Biochemist: What is the target, and where does the binder sit?

Structural biologist: It is a cAMP-binding protein from an unclassified Buttiauxella. The site is a mostly helical surface bordered by loops, with hydrophobic side chains among polar and charged ones. All structures and outcomes here are computed predictions, not laboratory measurements.

Biochemist: The target sequence is: MSKELLSGPSPSMIQVQATLDLVEKLSPHLKFEIVPPQSKFPYIIDDIPMCTVVRSGKIRVRRDIDEIVIASVPIPNIMGVGSLIPKNAGLYIETVSECSIASLTSEQVLKLIGQFDLWQLLSAHITKVANNVLVYSIIMTPPTAYEMIRFQLLALMDEDSDIRNDITAANYILQRTRLSRSSVMKILAELKKGEFIVMDEGRLIHINKLPHKY

Our 93-residue minibinder starts as: MSERQKEIKIPVIAALVTTVIALIYQLYFRKKNGKNVDVKKAKKIIKELLSLIEDADSRLDSIDDDGDDEEFNKVVEEIFQEFIKALQKVSDI

How do they meet?

Structural biologist: Binder helix 1 runs along the target from D117 to P142, while helix 3 reaches from around target W119 to the loop carrying P86. Each trial edits the best design so far, called the parent sequence.

Biochemist: What do E7M and N73D do?

Structural biologist: They are predicted to weaken binding. In helix 3, N73 hydrogen-bonds to target W119 and the backbone of G114, whereas E7 in helix 1 only grazes target Q120. Aspartate lacks the amide's hydrogen-bond donor, a plausible cause, though the variant cannot be placed reliably.

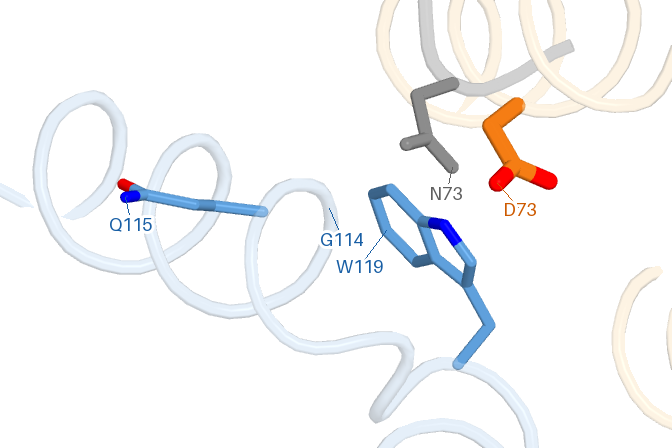
N73D is shown near target G114, Q115 and W119, with the old side chain gray, the new one orange and target residues blue. Each close-up shows one of several predicted models, with close polar atoms joined by dashes; a bond that most other predictions lack is treated as absent in the text.

Biochemist: And N73L with Q88R?

Structural biologist: Predicted affinity is far lower, with no dependable pose. Leucine cannot make N73's side-chain hydrogen bonds, so both replacements may suffer from losing the amide. Arginine could also contribute, since Q88 skims target D47 and P49.

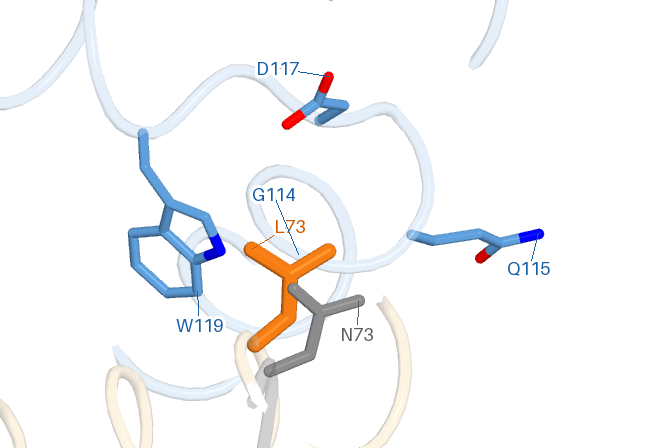
N73L is overlaid on the parent's pose beside target G114, D117 and W119.

Biochemist: How do R4T and I84K fare?

Structural biologist: They are expected to hurt badly. Threonine gives up R4's salt bridge to target D117, and lysine puts a charge where I84 brushes the target's nonpolar P49 and L110. Either could matter, but the new contacts are uncertain.

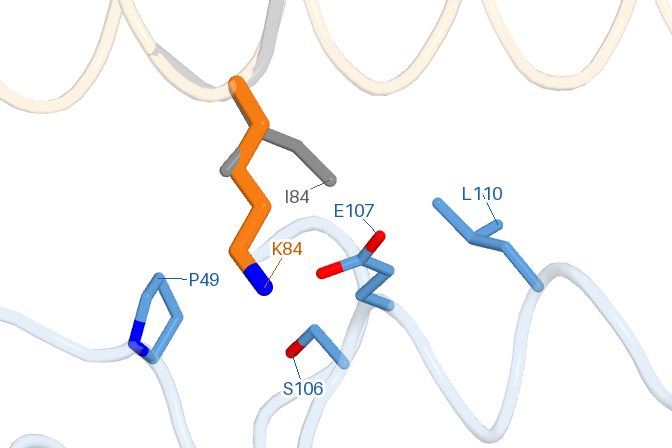
I84K is overlaid on the parent's pose near target P49, E107 and L110.

Biochemist: What about A22L and E77K?

Structural biologist: That variant is predicted to bind far worse and has no clear placement. A22 in helix 1 fits against target A130, probably leaving little room for leucine. E77 in helix 3 lies against target K111, which another lysine might repel.

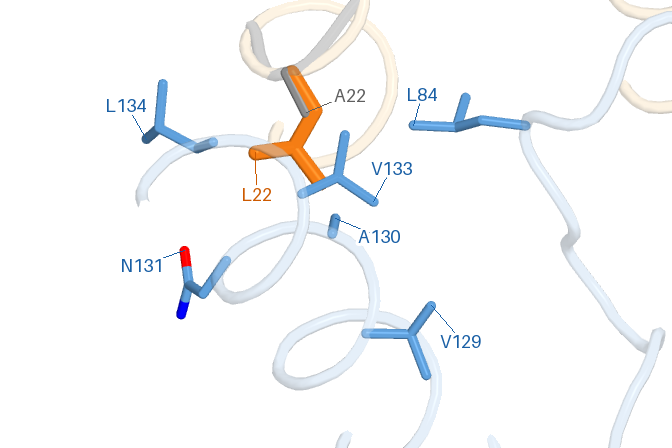
A22L is overlaid on the parent's pose near target L84, A130 and V133.

Biochemist: Suppose we take R4Y and F80M?

Structural biologist: The pair scores far below the parent sequence. F80 in helix 3 nestles among target L110, W119, L122 and I126. Flexible methionine may fill that hydrophobic pocket less well, while tyrosine cannot replace R4's charge. Without a trustworthy pose, both explanations are inferences.

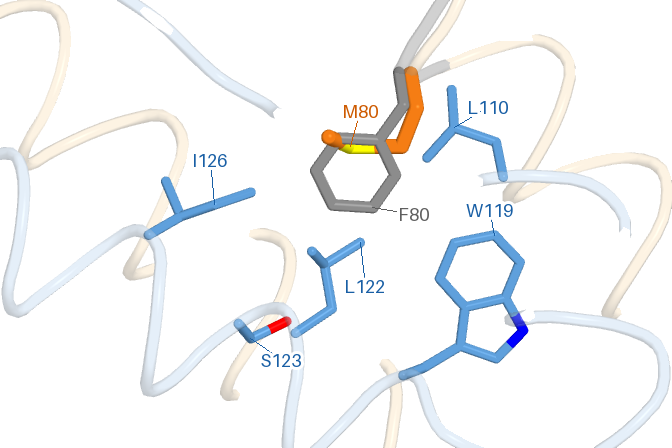
F80M is overlaid on the parent's pose among target L110, W119, L122 and I126.

Biochemist: And F80M with P11F?

Structural biologist: Predicted affinity is again far lower, and the placement unclear. P11 in helix 1 has only glancing contact with target Q120 and S123. The shared edit casts suspicion on F80M, although neither trial isolates it.

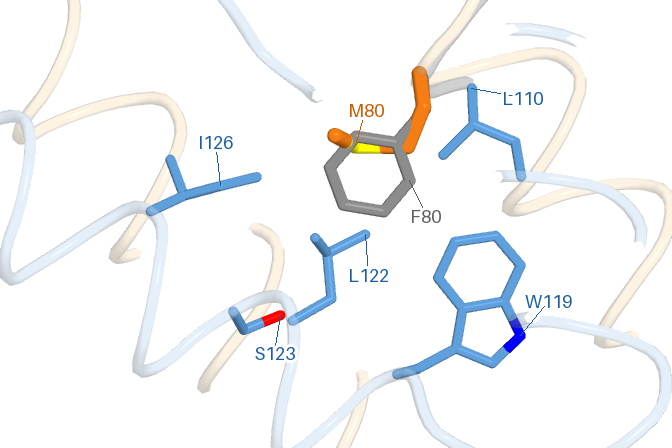
F80M is shown with target L110, W119, L122 and I126.

Biochemist: What happens with T18Q and V76W?

Structural biologist: They are predicted to weaken binding sharply. T18 rests on target T127, and V76 on target W119. Both replacements are larger and might push the binder's helices off the surface, but no reliable structure confirms that.

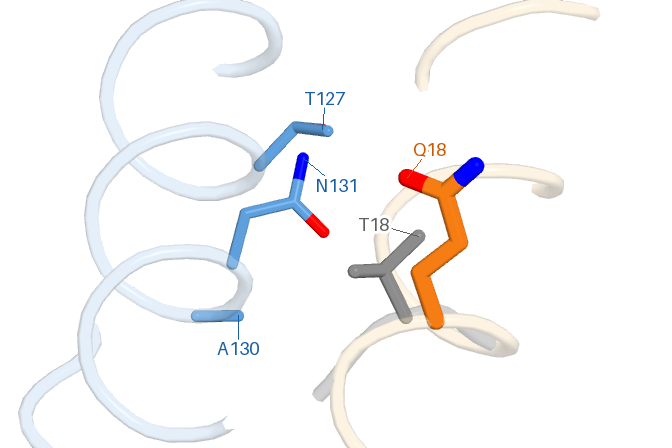
T18Q is overlaid on the parent's pose beside target T127, A130 and N131.

Biochemist: How about the neighbors F80L and Q81E?

Structural biologist: They score far below the parent sequence, leaving the pose unresolved. Leucine keeps F80's hydrophobicity but loses its broad ring. Q81 lightly touches target E107 and L110, so glutamate there could add charge repulsion.

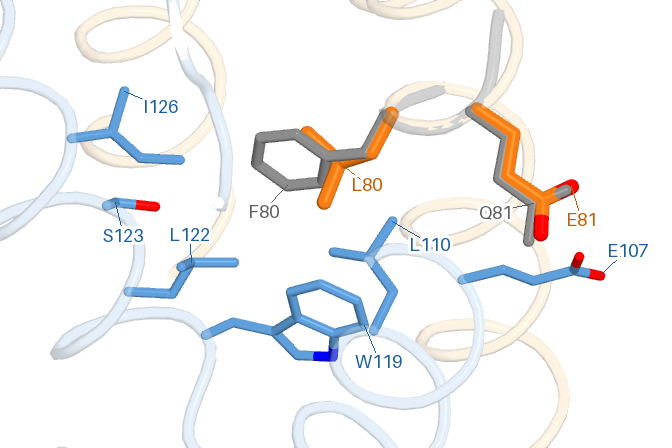
F80L and Q81E are overlaid on the parent's pose near target E107, L110 and W119.

Biochemist: What do E7R and E77M give?

Structural biologist: Predicted affinity is about unchanged, so the parent sequence stays. M77 lies against target E107 and L110 as well as K111, and R7 forms a salt bridge with target D117. However, R4 loses its own bridge to that residue and I8 leaves target Q120, so gains and losses may cancel.

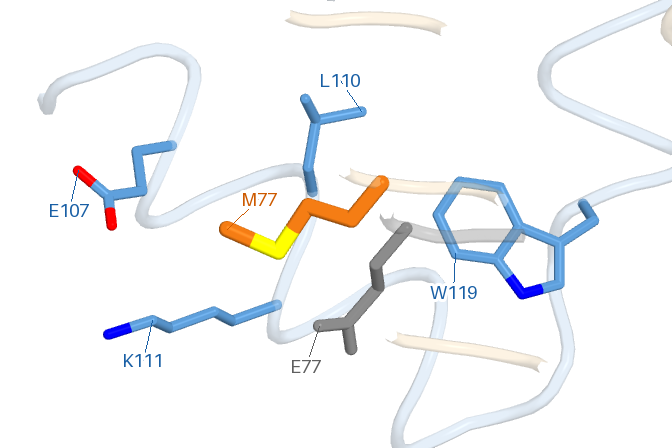
E77M is shown with target E107, L110, K111 and W119.

Biochemist: And A15S with T19A?

Structural biologist: These helix 1 edits are expected to hurt. Position 15 still meets target S123 and I126, and position 19 still meets target L84. Elsewhere, F29 loses target S137 and I138, while Q88 and V90 gain target P49 and P86, respectively. The contacts offer no clear explanation, though polar serine and smaller alanine may suit their hydrophobic neighbors less well.

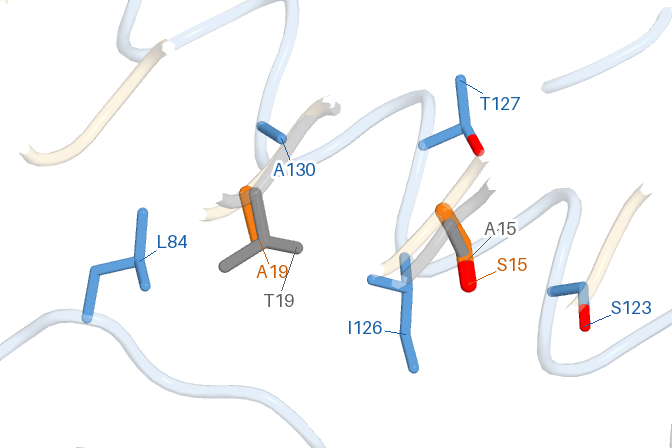
A15S and T19A are shown with target L84, S123 and I126.

Biochemist: What of V12I and E77W?

Structural biologist: The design is predicted to bind much worse, with no settled pose. V12 just reaches target S123, and isoleucine adds only one carbon. Fitting tryptophan beside target K111 seems the bigger demand, but the effects cannot be separated.

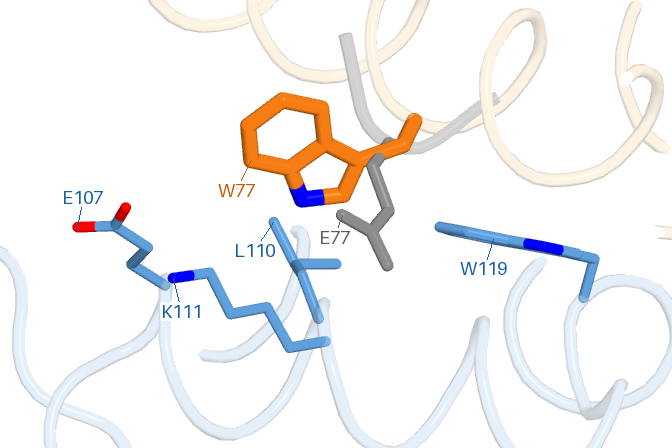
E77W is shown near target E107, L110, K111 and W119.

Biochemist: How do F29K and Q81E compare?

Structural biologist: They score below the parent sequence. F29 covers target S137 and I138, whereas K29 hardly reaches S137, although binder Y25 picks up both contacts. E81 sits close to the target's likewise negative E107. Repulsion and the lost ring may both contribute.

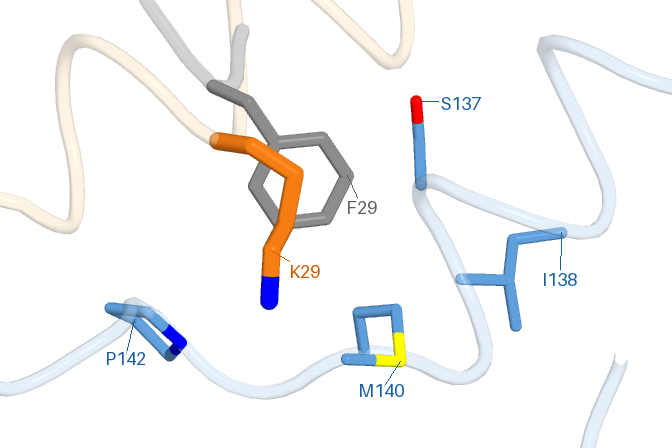
F29K is shown with target S137, I138 and P142.

Biochemist: What about F80Y and Q88K?

Structural biologist: Predicted affinity is much lower, and the binder's position is uncertain. Tyrosine keeps the ring but may bury a hydroxyl in the hydrophobic pocket. Lysine, near target D47 and P49, could share the blame.

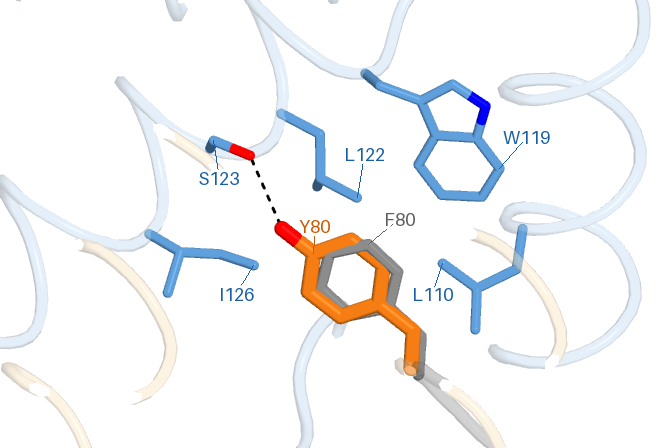
F80Y is shown among target L110, W119, L122 and I126.

Biochemist: And F29T with F80W?

Structural biologist: They are expected to hurt greatly, and no convincing pose emerges. Tryptophan may be too large for F80's pocket, while threonine offers target S137 and I138 less surface than F29 does.

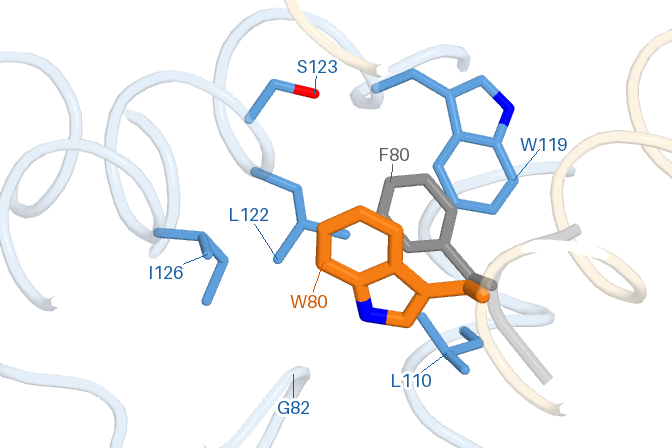
F80W is shown among target L110, W119, L122 and I126.

Biochemist: What happens with P11Y and V20I?

Structural biologist: They are predicted to strengthen binding, and both enter the parent sequence. Where proline only grazes the surface, Y11 hydrogen-bonds to target Q120 and lies against it and A124. Removing proline may also steady helix 1. Elsewhere, E77 gains a salt bridge to target K111, and I8 loses target Q120. Position 20 has no lasting target contact before or after, so P11Y is the likelier contributor, though it is not tested alone.

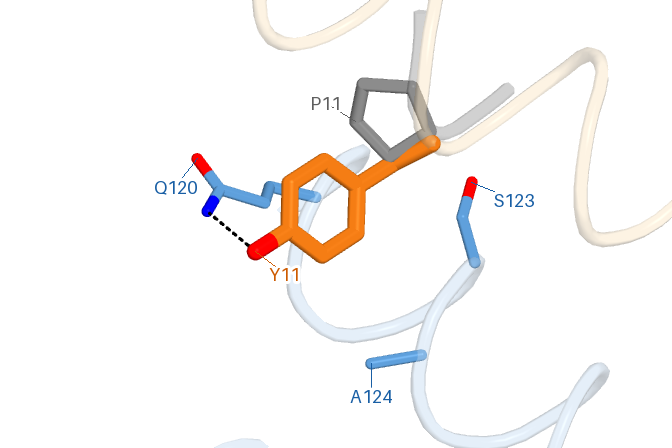
P11Y is shown with target Q120, S123 and A124.

Biochemist: How do A22D and E77W fare?

Structural biologist: They score far below the new parent sequence, without a reliable placement. Aspartate would press a charge against target A130, and like leucine it may simply be too large. Tryptophan adds bulk and removes E77's salt bridge to target K111.

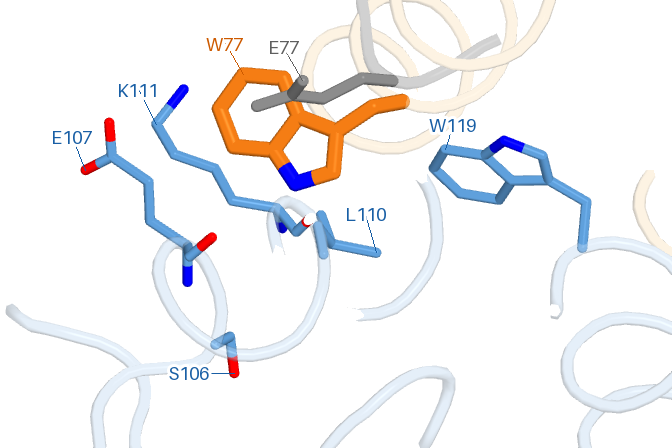
E77W is overlaid on the parent's pose near target E107, K111 and W119.

Biochemist: What do V76M and F80T do?

Structural biologist: They are predicted to weaken binding greatly. M76 keeps valine's contact with target W119, but T80 retains only target L110, losing W119, L122 and I126. Y11's hydrogen bond and T18's contact with target T127 also disappear, while N33 gains target T141. An underfilled pocket seems the likeliest cause.

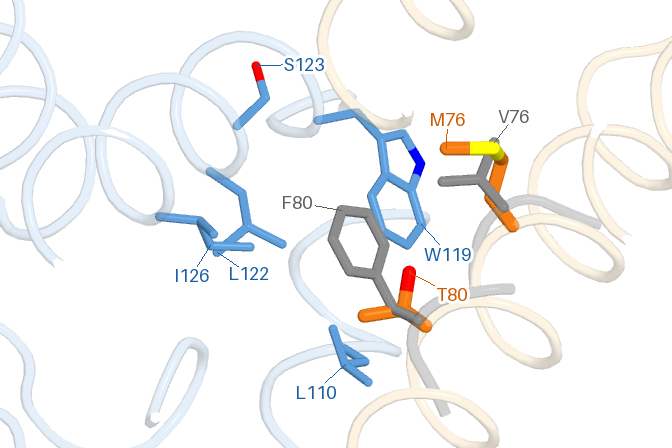
F80T and V76M are shown with target L110, W119, L122 and I126.

Biochemist: And Q26L with E77Y?

Structural biologist: Predicted affinity is higher, and both edits are kept. Y77 trades the salt bridge for a hydrogen bond to target E107 and packing against L110 and K111, while still touching W119. Binder Q81 also settles against target L110. Tyrosine may offer useful surface and a polar tip without tryptophan's width. In helix 1, Q26 brushes target L84, V133 and S137, and L26 only S137, so its share is unclear.

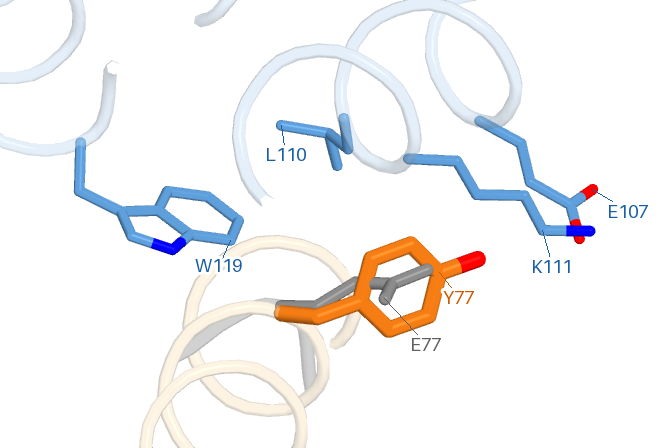
E77Y is shown with target E107, L110, K111 and W119.

Biochemist: Which design is best overall?

Structural biologist: The one carrying P11Y, V20I, Q26L and E77Y, which has a confidently modelled interface and is predicted to bind far better than the start. Its sequence is: MSERQKEIKIYVIAALVTTIIALIYLLYFRKKNGKNVDVKKAKKIIKELLSLIEDADSRLDSIDDDGDDEEFNKVVYEIFQEFIKALQKVSDI

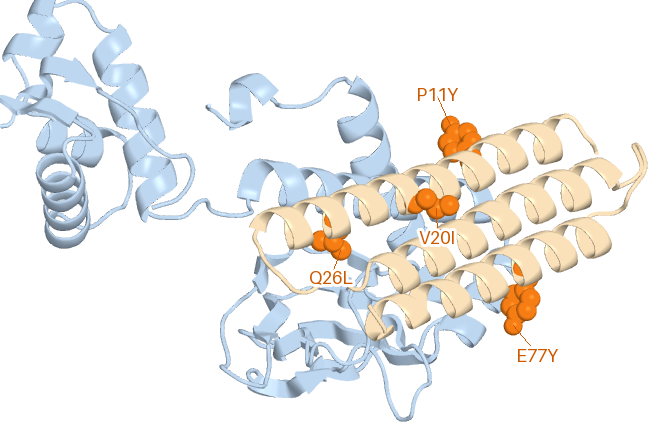
The whole final complex shows the target in pale blue and the binder in pale orange, with side chains that differ from the start as orange spheres.

Biochemist: So what does this target want from a binder?

Structural biologist: Every trial pairs two edits, so preferences at single positions are inferred. On helix 3, the predictions favor phenylalanine at 80 in the pocket of target L110, W119, L122 and I126, with compact V76 alongside. They also favor asparagine at 73, hydrogen-bonding to target G114 and W119, and tyrosine at 77, reaching target E107.

On helix 1, they favor arginine at 4 for target D117, tyrosine at 11 for target Q120, small side chains at 15, 18, 19 and 22, and aromatic Y25 and F29 near target L134, S137 and I138.

They disfavor replacing F80, even conservatively, losing the amide at 73, enlarging A22, putting lysine or tryptophan at 77, and placing glutamate at 81 beside target E107. Overall, the predictions favor preserving the snug hydrophobic center and adding side chains around it that both pack and hydrogen-bond.